# Designing an antibody Fv against an acidic helix-and-loop surface

A surface crowded with carboxylates poses an awkward problem for a binder, which must compensate the charged groups for any water it displaces while also covering the nonpolar side chains between them. The target here, a predicted nucleotidyltransferase from Cyclobacteriaceae, presented such a surface, with glutamate-rich helices beside a loop of mixed acidic and hydrophobic character. Every structure and every effect on binding described below was predicted by computation, not measured.

Target sequence: MKTGLSKEVWNEITEVFEKFTKINQVILFGSRAMGNFREGSDIDLAVKGDHIVLKDLLDIEVALEDLELIYKIDLVDFNKINNPELQAHIDRVGMVVYSKKMNKIDTTSLKTS

Starting Fv: VH: QVQLVQSGAEVKKPGASVKVSCKASGYTFTSYFLHWVRQAPGQGLEWMGWINPLNGETNYTQMFQGRVTMTRDTSISTAYMEVSRLRSDDTAVYYCARGPAEPGSRGGLGVWGKGTTVTVSS VL: QSALTQPPSASGSPGQSVTISCTGTSSDIGRFRSVSWYQQHPGKAPKLMIYEVSKRPSGVPDRFSGSKSGNTASLTVSGLQAEDEADYYCSSKVGRAVKVFGGGTKLTVL

A model of the two together, with the target as the first chain:
């Protein structure tokens, strides 16, 4: 993936999401998904899952903060996006970076949904 | 080898400012936070703040808000910490430290400078 | 704002074990796994002994171990040696890379 982030960074992020069984997919969007990022660009993530509530998002944010990555991670619940331009953006350029599956094999082989 | 090399000792009068440098080597300067921690004589460690060398963002503990400025120059892999309006109780050893301990790890200031002694006396 | 409470001193004889506690809140130690421990000999910079609650950096002997339960983290030093006599500080995350330190514990090896 040409996201400007190493495999190690993605592995740390996806390991966080593996601990949250409600999360079915994580989609990268924004400049890192479009390929026009700068070195310090944010990591913009949308989550899809079953019955995600505010507490789930807050718990995920705590776990991501605990990684102490130098990049800012912005997290949104895909099913609660009210902004049509944002939803269209994610639909157009979004890259699936994590999908829940029986056994993890390689997250880089996952298709965009 | 990973190193943080700090500038030399400083003697200042009350009301002056001091600027301490911290030159990083042996790693990618923009991949880790740089923290500043001070220690007054006979006292414990006191976290002052961090700088994100990637984008220049800073975060200071409330006690130092308005008196401390942290900056960096990525072209020479160097961070700076400046304390203004010095008081005698700012006399301390000032450390820079890199965190987290490993990329993607949860905390740990794994690499420390040797410290810069700042003495504030009249 | 120094929310982490450590005993001011601890002691043990060579070969014994000593445990140093570090008590915080549900907003720091209770919330994050970014607990770390530092050893400081007189006149020296702190040295990282434990990070991520229980991990040891390369070169730190396995007689140093860490744990946490609820809002309290613990550093255990087993097989005490004379060079273990030092000050020990705990630290925890309280926000994005924001740290807080405990007040320190002076460990004396009798």

Binder residues carry the prefix H: or L: for the heavy or light chain, and residues without a prefix belong to the target. Numbering is sequential along each chain and follows no antibody scheme. Each candidate was made from, and compared with, the baseline, meaning the best design up to that point.

## CDR-H3 and CDR-L3 around target Asp66

The first candidate, H:R106L, had higher predicted affinity than the starting design. In CDR-H3, H:Arg106 had formed a salt bridge with Asp66 and lain against Leu67, but its positive charge sat close to Lys19. Leucine gave up the salt bridge and rested on Ala63, Asp66 and Leu67, plausibly relieving repulsion while covering nonpolar surface. The pose also shifted: H:Ser31 gained hydrogen bonds to Ile70 and Tyr71, while H:Asn52 lost its bond to the Ile70 backbone and H:Leu54 left Gly40 and Tyr71. This candidate became the baseline.

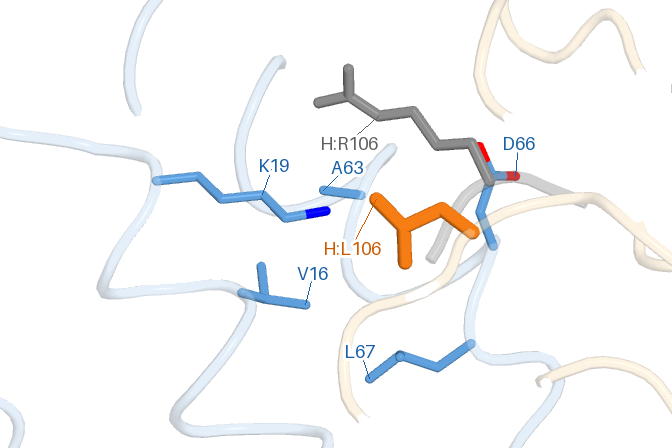
H:R106L near target Lys19, Ala63, Asp66 and Leu67, with the old binder overlaid on the new pose, the old side chain gray, the new one orange and target residues blue. In every panel, a dashed line is a polar contact in that particular model; the description keeps to bonds found in a majority of the models.

L:K93T was predicted to destabilize the complex severely and was discarded. From CDR-L3, L:Lys93 had formed salt bridges with both Glu65 and Asp66. The variant could not be placed reliably on the target, so its contacts were unknown, but a short, neutral threonine presumably could not replace a long cation between two carboxylates.

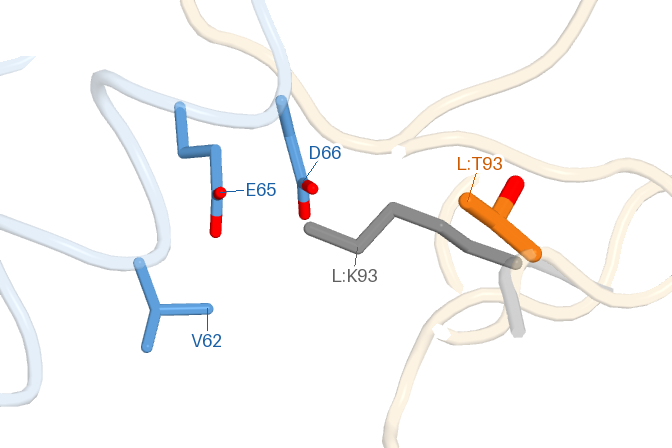
L:K93T overlaid on the baseline pose, with target Val62, Glu65 and Asp66.

Combining H:F33T with the reversion H:L106R gave far lower predicted affinity. The ring of H:Phe33, in CDR-H1, had lain across Glu68, Leu69 and Ile70, while H:Leu106 covered the adjoining helix. No dependable pose emerged once both were made polar. Loss of hydrophobic contact was a likely cause, although the share of each change was unknown, and neither was kept.

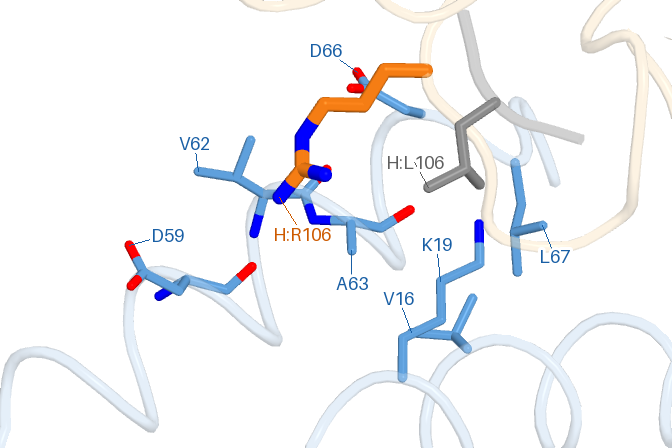
H:L106R overlaid on the baseline pose, near target Lys19, Ala63, Asp66 and Leu67.

H:P103Q with L:K93Y was expected to reduce affinity greatly, leaving the baseline unchanged. H:Pro103 had touched Asn11 and Glu12 from CDR-H3, and L:Lys93 had paired with Glu65 and Asp66. The binding arrangement of the variant was uncertain. Removing the lysine's charge might have sufficed, as L:K93T suggested, so little could be concluded about the proline.

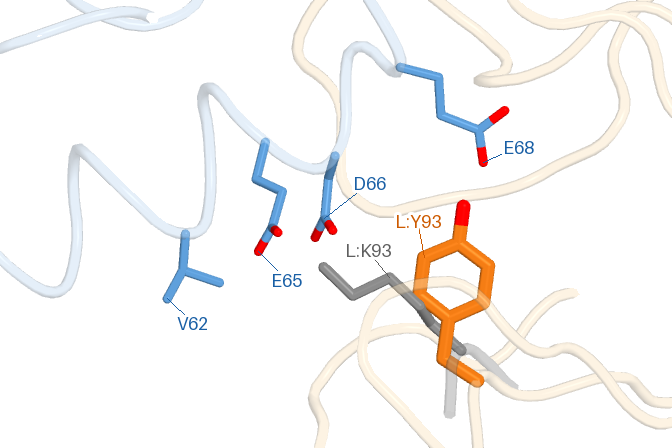
L:K93Y overlaid on the baseline pose, near target Glu65, Asp66 and Glu68.

## CDR-H1 and CDR-H3 across the helices and loop

Predicted affinity fell steeply with H:Y32D and H:S105W, and both were dropped. In CDR-H1, H:Tyr32 had nestled against Glu8, Val9, Glu12 and Leu69 and hydrogen-bonded to Glu12. Aspartate only grazed Ile70, perhaps repelled by the glutamates. The tryptophan found no lasting partner where serine had brushed Leu67. In the shifted pose, L:Lys93 gained a salt bridge with Glu68, but H:Ser31 lost its bonds to Ile70 and Tyr71.

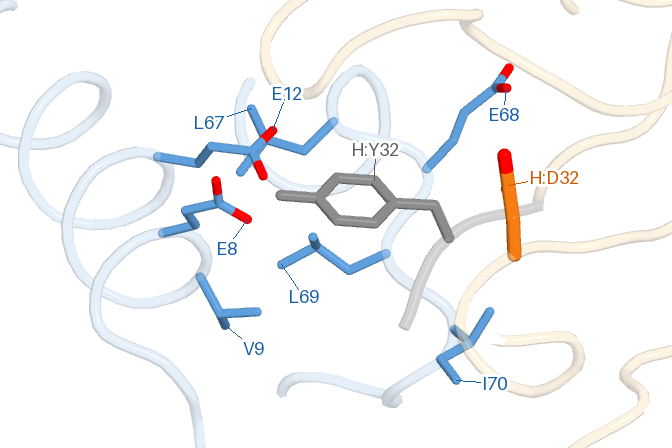
H:Y32D with target Glu8, Val9, Glu12, Leu69 and Ile70.

The candidate carrying H:F33Q and H:L106Q was predicted to form a much less stable complex and was set aside. Polar amides replaced the side chains that had covered Glu68 to Ile70 and the patch around Ala63 and Leu67, and no trustworthy pose was found. Glutamine probably suited at least one of these partly nonpolar surfaces poorly.

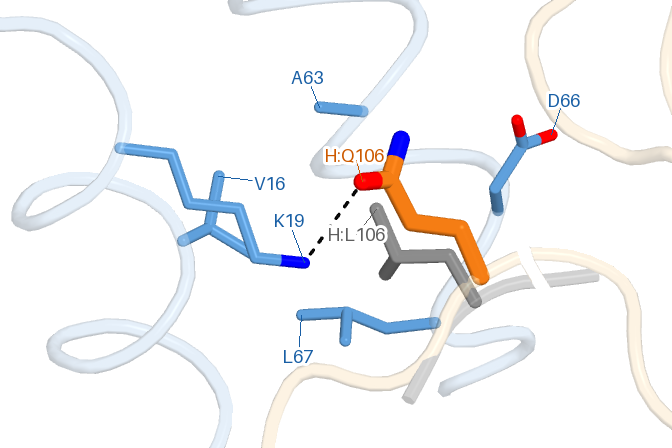
H:L106Q with target Val16, Lys19, Ala63, Asp66 and Leu67.

H:G107Y together with L:R33K lowered predicted affinity sharply, so the baseline stood. H:Gly107 had made a main-chain hydrogen bond to the Asp66 backbone, whereas tyrosine merely leaned on that residue. H:Leu106 also lost contact with Ala63 and Asp66, and L:Glu52 lost its salt bridge with Lys19. Neither L:Arg33 nor its replacement engaged the target consistently, which pointed to distortion of CDR-H3 without proving it.

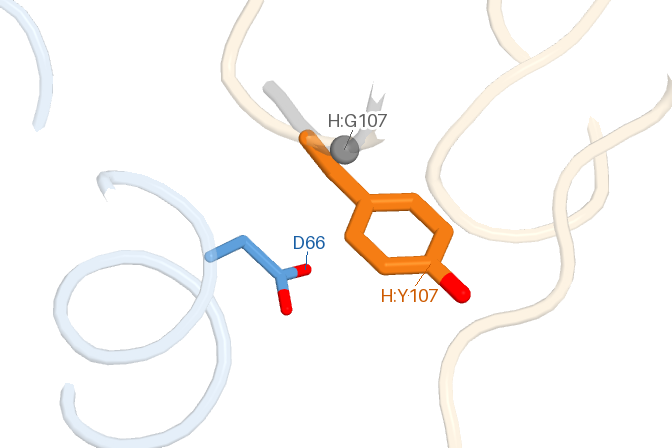
H:G107Y beside target Asp66.

For H:G104S with L:K93Y, the prediction was a large loss of affinity, and neither change was retained. The backbone of H:Gly104 had hydrogen-bonded to Lys19, but the variant's pose was too uncertain to show whether serine could do the same. Any effect of the serine was confounded by removal of the lysine that bridged Glu65 and Asp66.

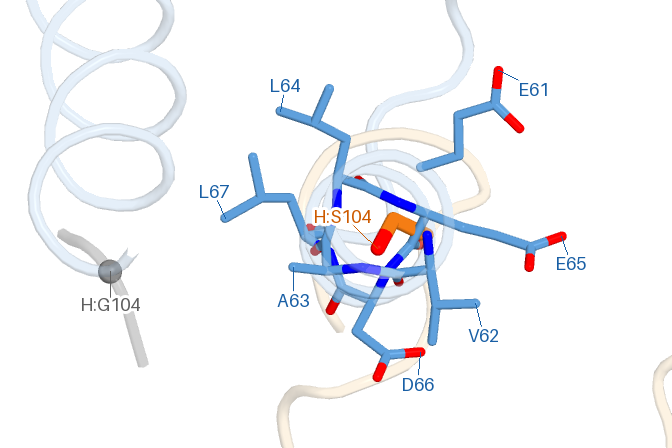
H:G104S overlaid on the baseline pose, with target residues Glu61 through Leu67.

H:Y32R alone was expected to reduce affinity and was not adopted. Arginine formed salt bridges with Glu8 and Glu12, bonded to the Leu67 backbone and kept tyrosine's contact with Leu69. However, H:Arg98 lost its own salt bridge with Glu8, H:Pro100 left Glu12, and H:Ser31 lost its hydrogen bond to Tyr71. The new cation apparently competed for carboxylates that already had a partner, while sacrificing the fit of the ring.

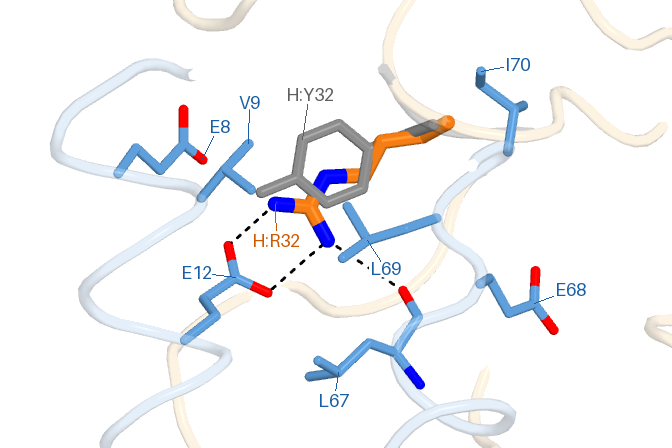
H:Y32R with target Glu8, Glu12, Leu67 and Leu69.

H:G104A and H:L106Y were together predicted to destabilize the complex strongly and were rejected. Alanine lacked glycine's backbone bond to Lys19 and only skimmed Glu15. Tyrosine lay against Lys19 and Leu67, abandoning leucine's contacts with Ala63 and Asp66, and L:Arg96 came away from Glu65. Added bulk at either position could have unseated CDR-H3.

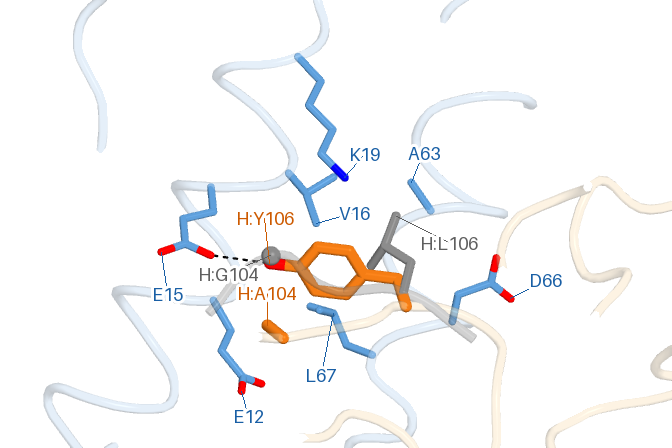
H:L106Y and H:G104A with target Glu15, Lys19, Ala63, Asp66 and Leu67.

With H:F33V and H:R98H, predicted affinity was lower and the baseline was retained. Valine preserved the main-chain bond and contact with Glu68 but did not reach Leu69 or Ile70. At the base of CDR-H3, histidine offered nothing in place of arginine's salt bridges with Glu8 and Glu12. H:Thr28 gained a hydrogen bond to Glu8, while H:Ser31 lost Tyr71. Either change could have accounted for the decline.

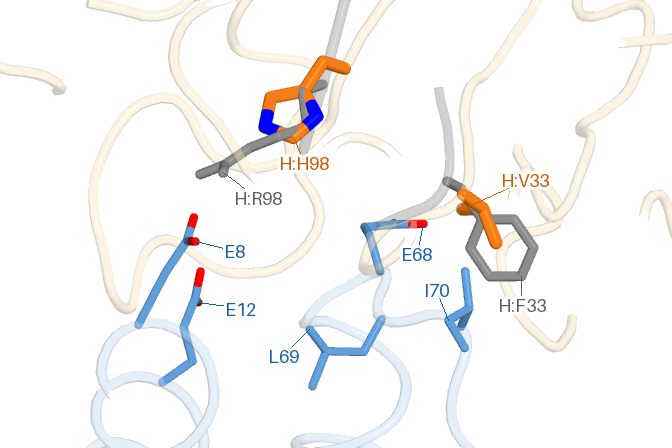
H:F33V and H:R98H with target Glu8, Glu12, Glu68, Leu69 and Ile70.

## The margins of the interface

H:G26R with L:R31Q was expected to enhance affinity, and both changes entered the baseline. H:Gly26 had made only glancing contact with Glu8, and the arginine replacing it held no persistent contact. In CDR-L1, neither L:Arg31 nor the new glutamine was steadily engaged. The contacts therefore did not explain the gain.

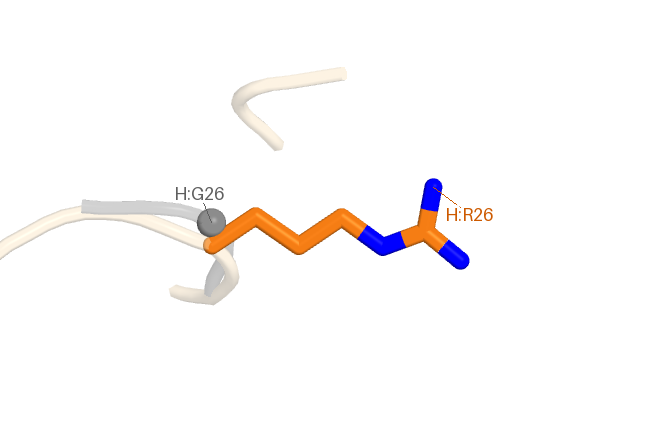
H:G26R, with no target residue close enough to be drawn.

H:N55S and H:P100M were jointly predicted to stabilize the complex and were carried forward. In CDR-H2, neither asparagine nor serine had a regular target partner. H:Pro100 had rested on Glu12 and Leu67, contacts that methionine did not maintain. Also lost were the contact of H:Pro103 with Asn11, the hydrogen bond from L:Ser34 to Asp66 and the salt bridge from L:Glu52 to Lys19. These losses left the improvement unexplained, and neither change could be credited alone.

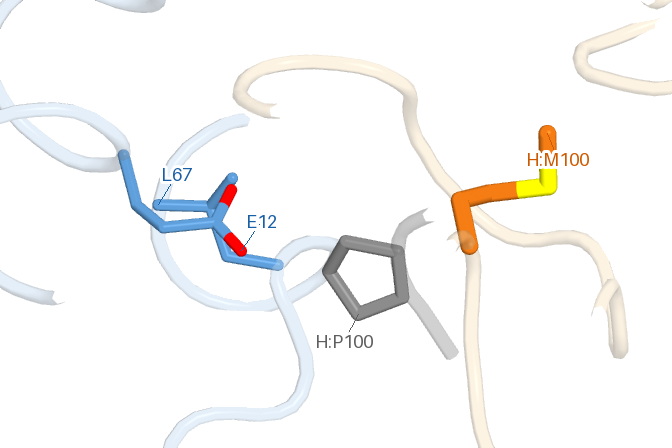
H:P100M with target Glu12 and Leu67.

## The CDR-H1 aromatics and the tip of CDR-H3

Made by itself on this baseline, H:F33V lowered predicted affinity and was not kept. Valine again retained the backbone bond to Glu68 while losing Leu69 and Ile70, and L:Arg96 lost its hydrogen bond to the Ile70 backbone. This candidate isolated the side chain's contribution, suggesting that hydrophobicity was insufficient without the reach of the phenyl ring.

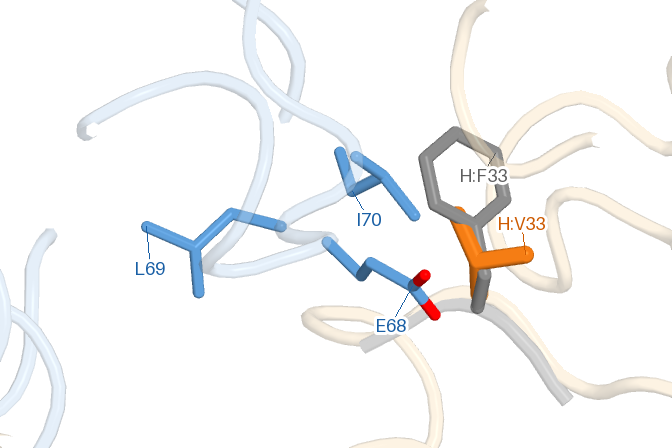
H:F33V with target Glu68, Leu69 and Ile70.

A much weaker complex was predicted for H:Y32F with H:G104R, and the pair was discarded. Lacking the hydroxyl, phenylalanine made no hydrogen bond to Glu12, and it left tyrosine's site among Glu8, Glu12 and Leu69 for a marginal contact with Ile70. Arginine found no stable partner where the glycine backbone had bonded to Glu12 and Lys19, and H:Leu106 lost Ala63. Both positions thus released Glu12, and their effects could not be separated.

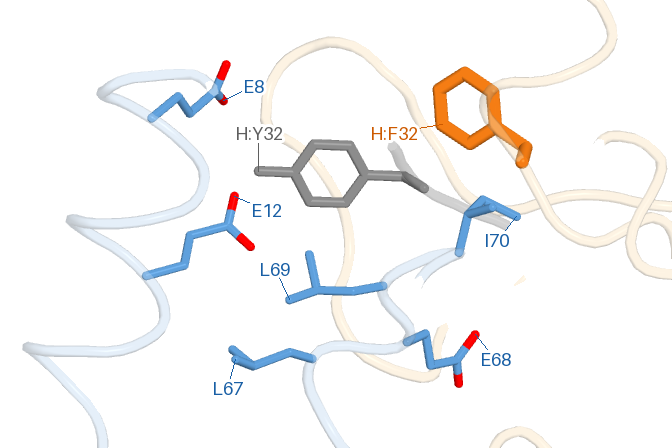
H:Y32F with target Glu8, Glu12, Leu69 and Ile70.

Pairing H:G104R with L:A97L was expected to reduce affinity greatly, and the baseline remained. Arginine only brushed Glu15 and Lys19, without glycine's backbone bonds. In CDR-L3, leucine made fuller contact with Glu68 than alanine had, and new interactions included a hydrogen bond from H:Thr30 to Glu39 and the restored L:Glu52 salt bridge. However, H:Leu106 lost Ala63, and L:Arg96 lost Glu65 and its bond to the Leu69 backbone. Since both candidates containing H:G104R fared poorly, that change was the likelier cause.

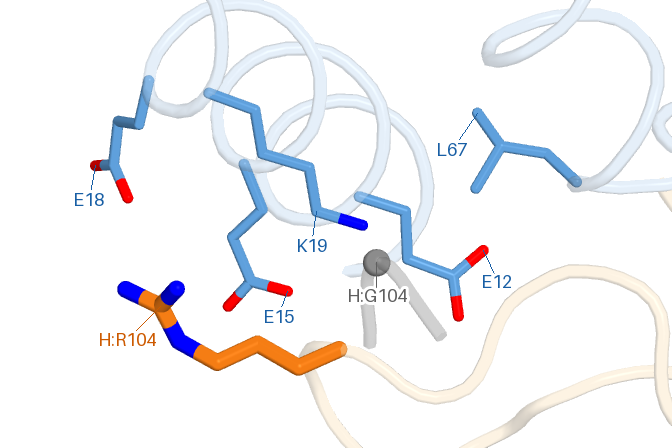
H:G104R with target Glu12, Glu15, Glu18 and Lys19.

## The interface as a whole

The best design carried H:G26R, H:N55S, H:P100M, H:R106L and L:R31Q, and its predicted affinity was far higher than that of the starting Fv. Its interface was modelled with confidence.

Final Fv: VH: QVQLVQSGAEVKKPGASVKVSCKASRYTFTSYFLHWVRQAPGQGLEWMGWINPLSGETNYTQMFQGRVTMTRDTSISTAYMEVSRLRSDDTAVYYCARGMAEPGSLGGLGVWGKGTTVTVSS VL: QSALTQPPSASGSPGQSVTISCTGTSSDIGQFRSVSWYQQHPGKAPKLMIYEVSKRPSGVPDRFSGSKSGNTASLTVSGLQAEDEADYYCSSKVGRAVKVFGGGTKLTVL

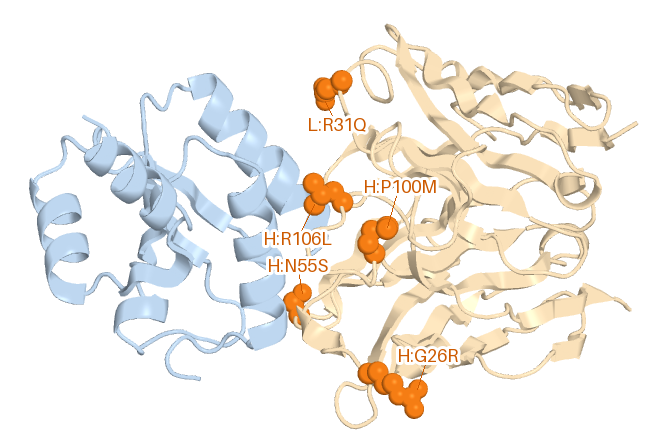
The final complex, with the target pale blue, the binder pale orange and side chains that differ from the start as orange spheres.

The predictions favored a binder that combined well-fitted nonpolar side chains with selectively placed cations. Single changes gave the clearest evidence, supporting a lysine at L:93 between Glu65 and Asp66, a phenylalanine at H:33 spanning Glu68 to Ile70, a tyrosine at H:32 that both covered and hydrogen-bonded to Glu12, and a neutral leucine at H:106 over Ala63 and Leu67. H:Gly104 and H:Gly107 bonded through their backbones and appeared best left as glycine, although each was changed only in combination. In the final model, H:Ser31 and L:Arg96 also held the backbone of the target loop, and H:His35 and L:Lys99 engaged Glu68, but none of these was varied.

The predictions disfavored removing the charge at L:93, shrinking the ring at H:33, placing either charge at H:32, or returning a cation to H:106 beside Lys19. Despite the acidity of the surface, a new salt bridge was no guarantee of higher predicted affinity, and the favored designs preserved aromatic packing and backbone hydrogen bonds alongside their charge pairs.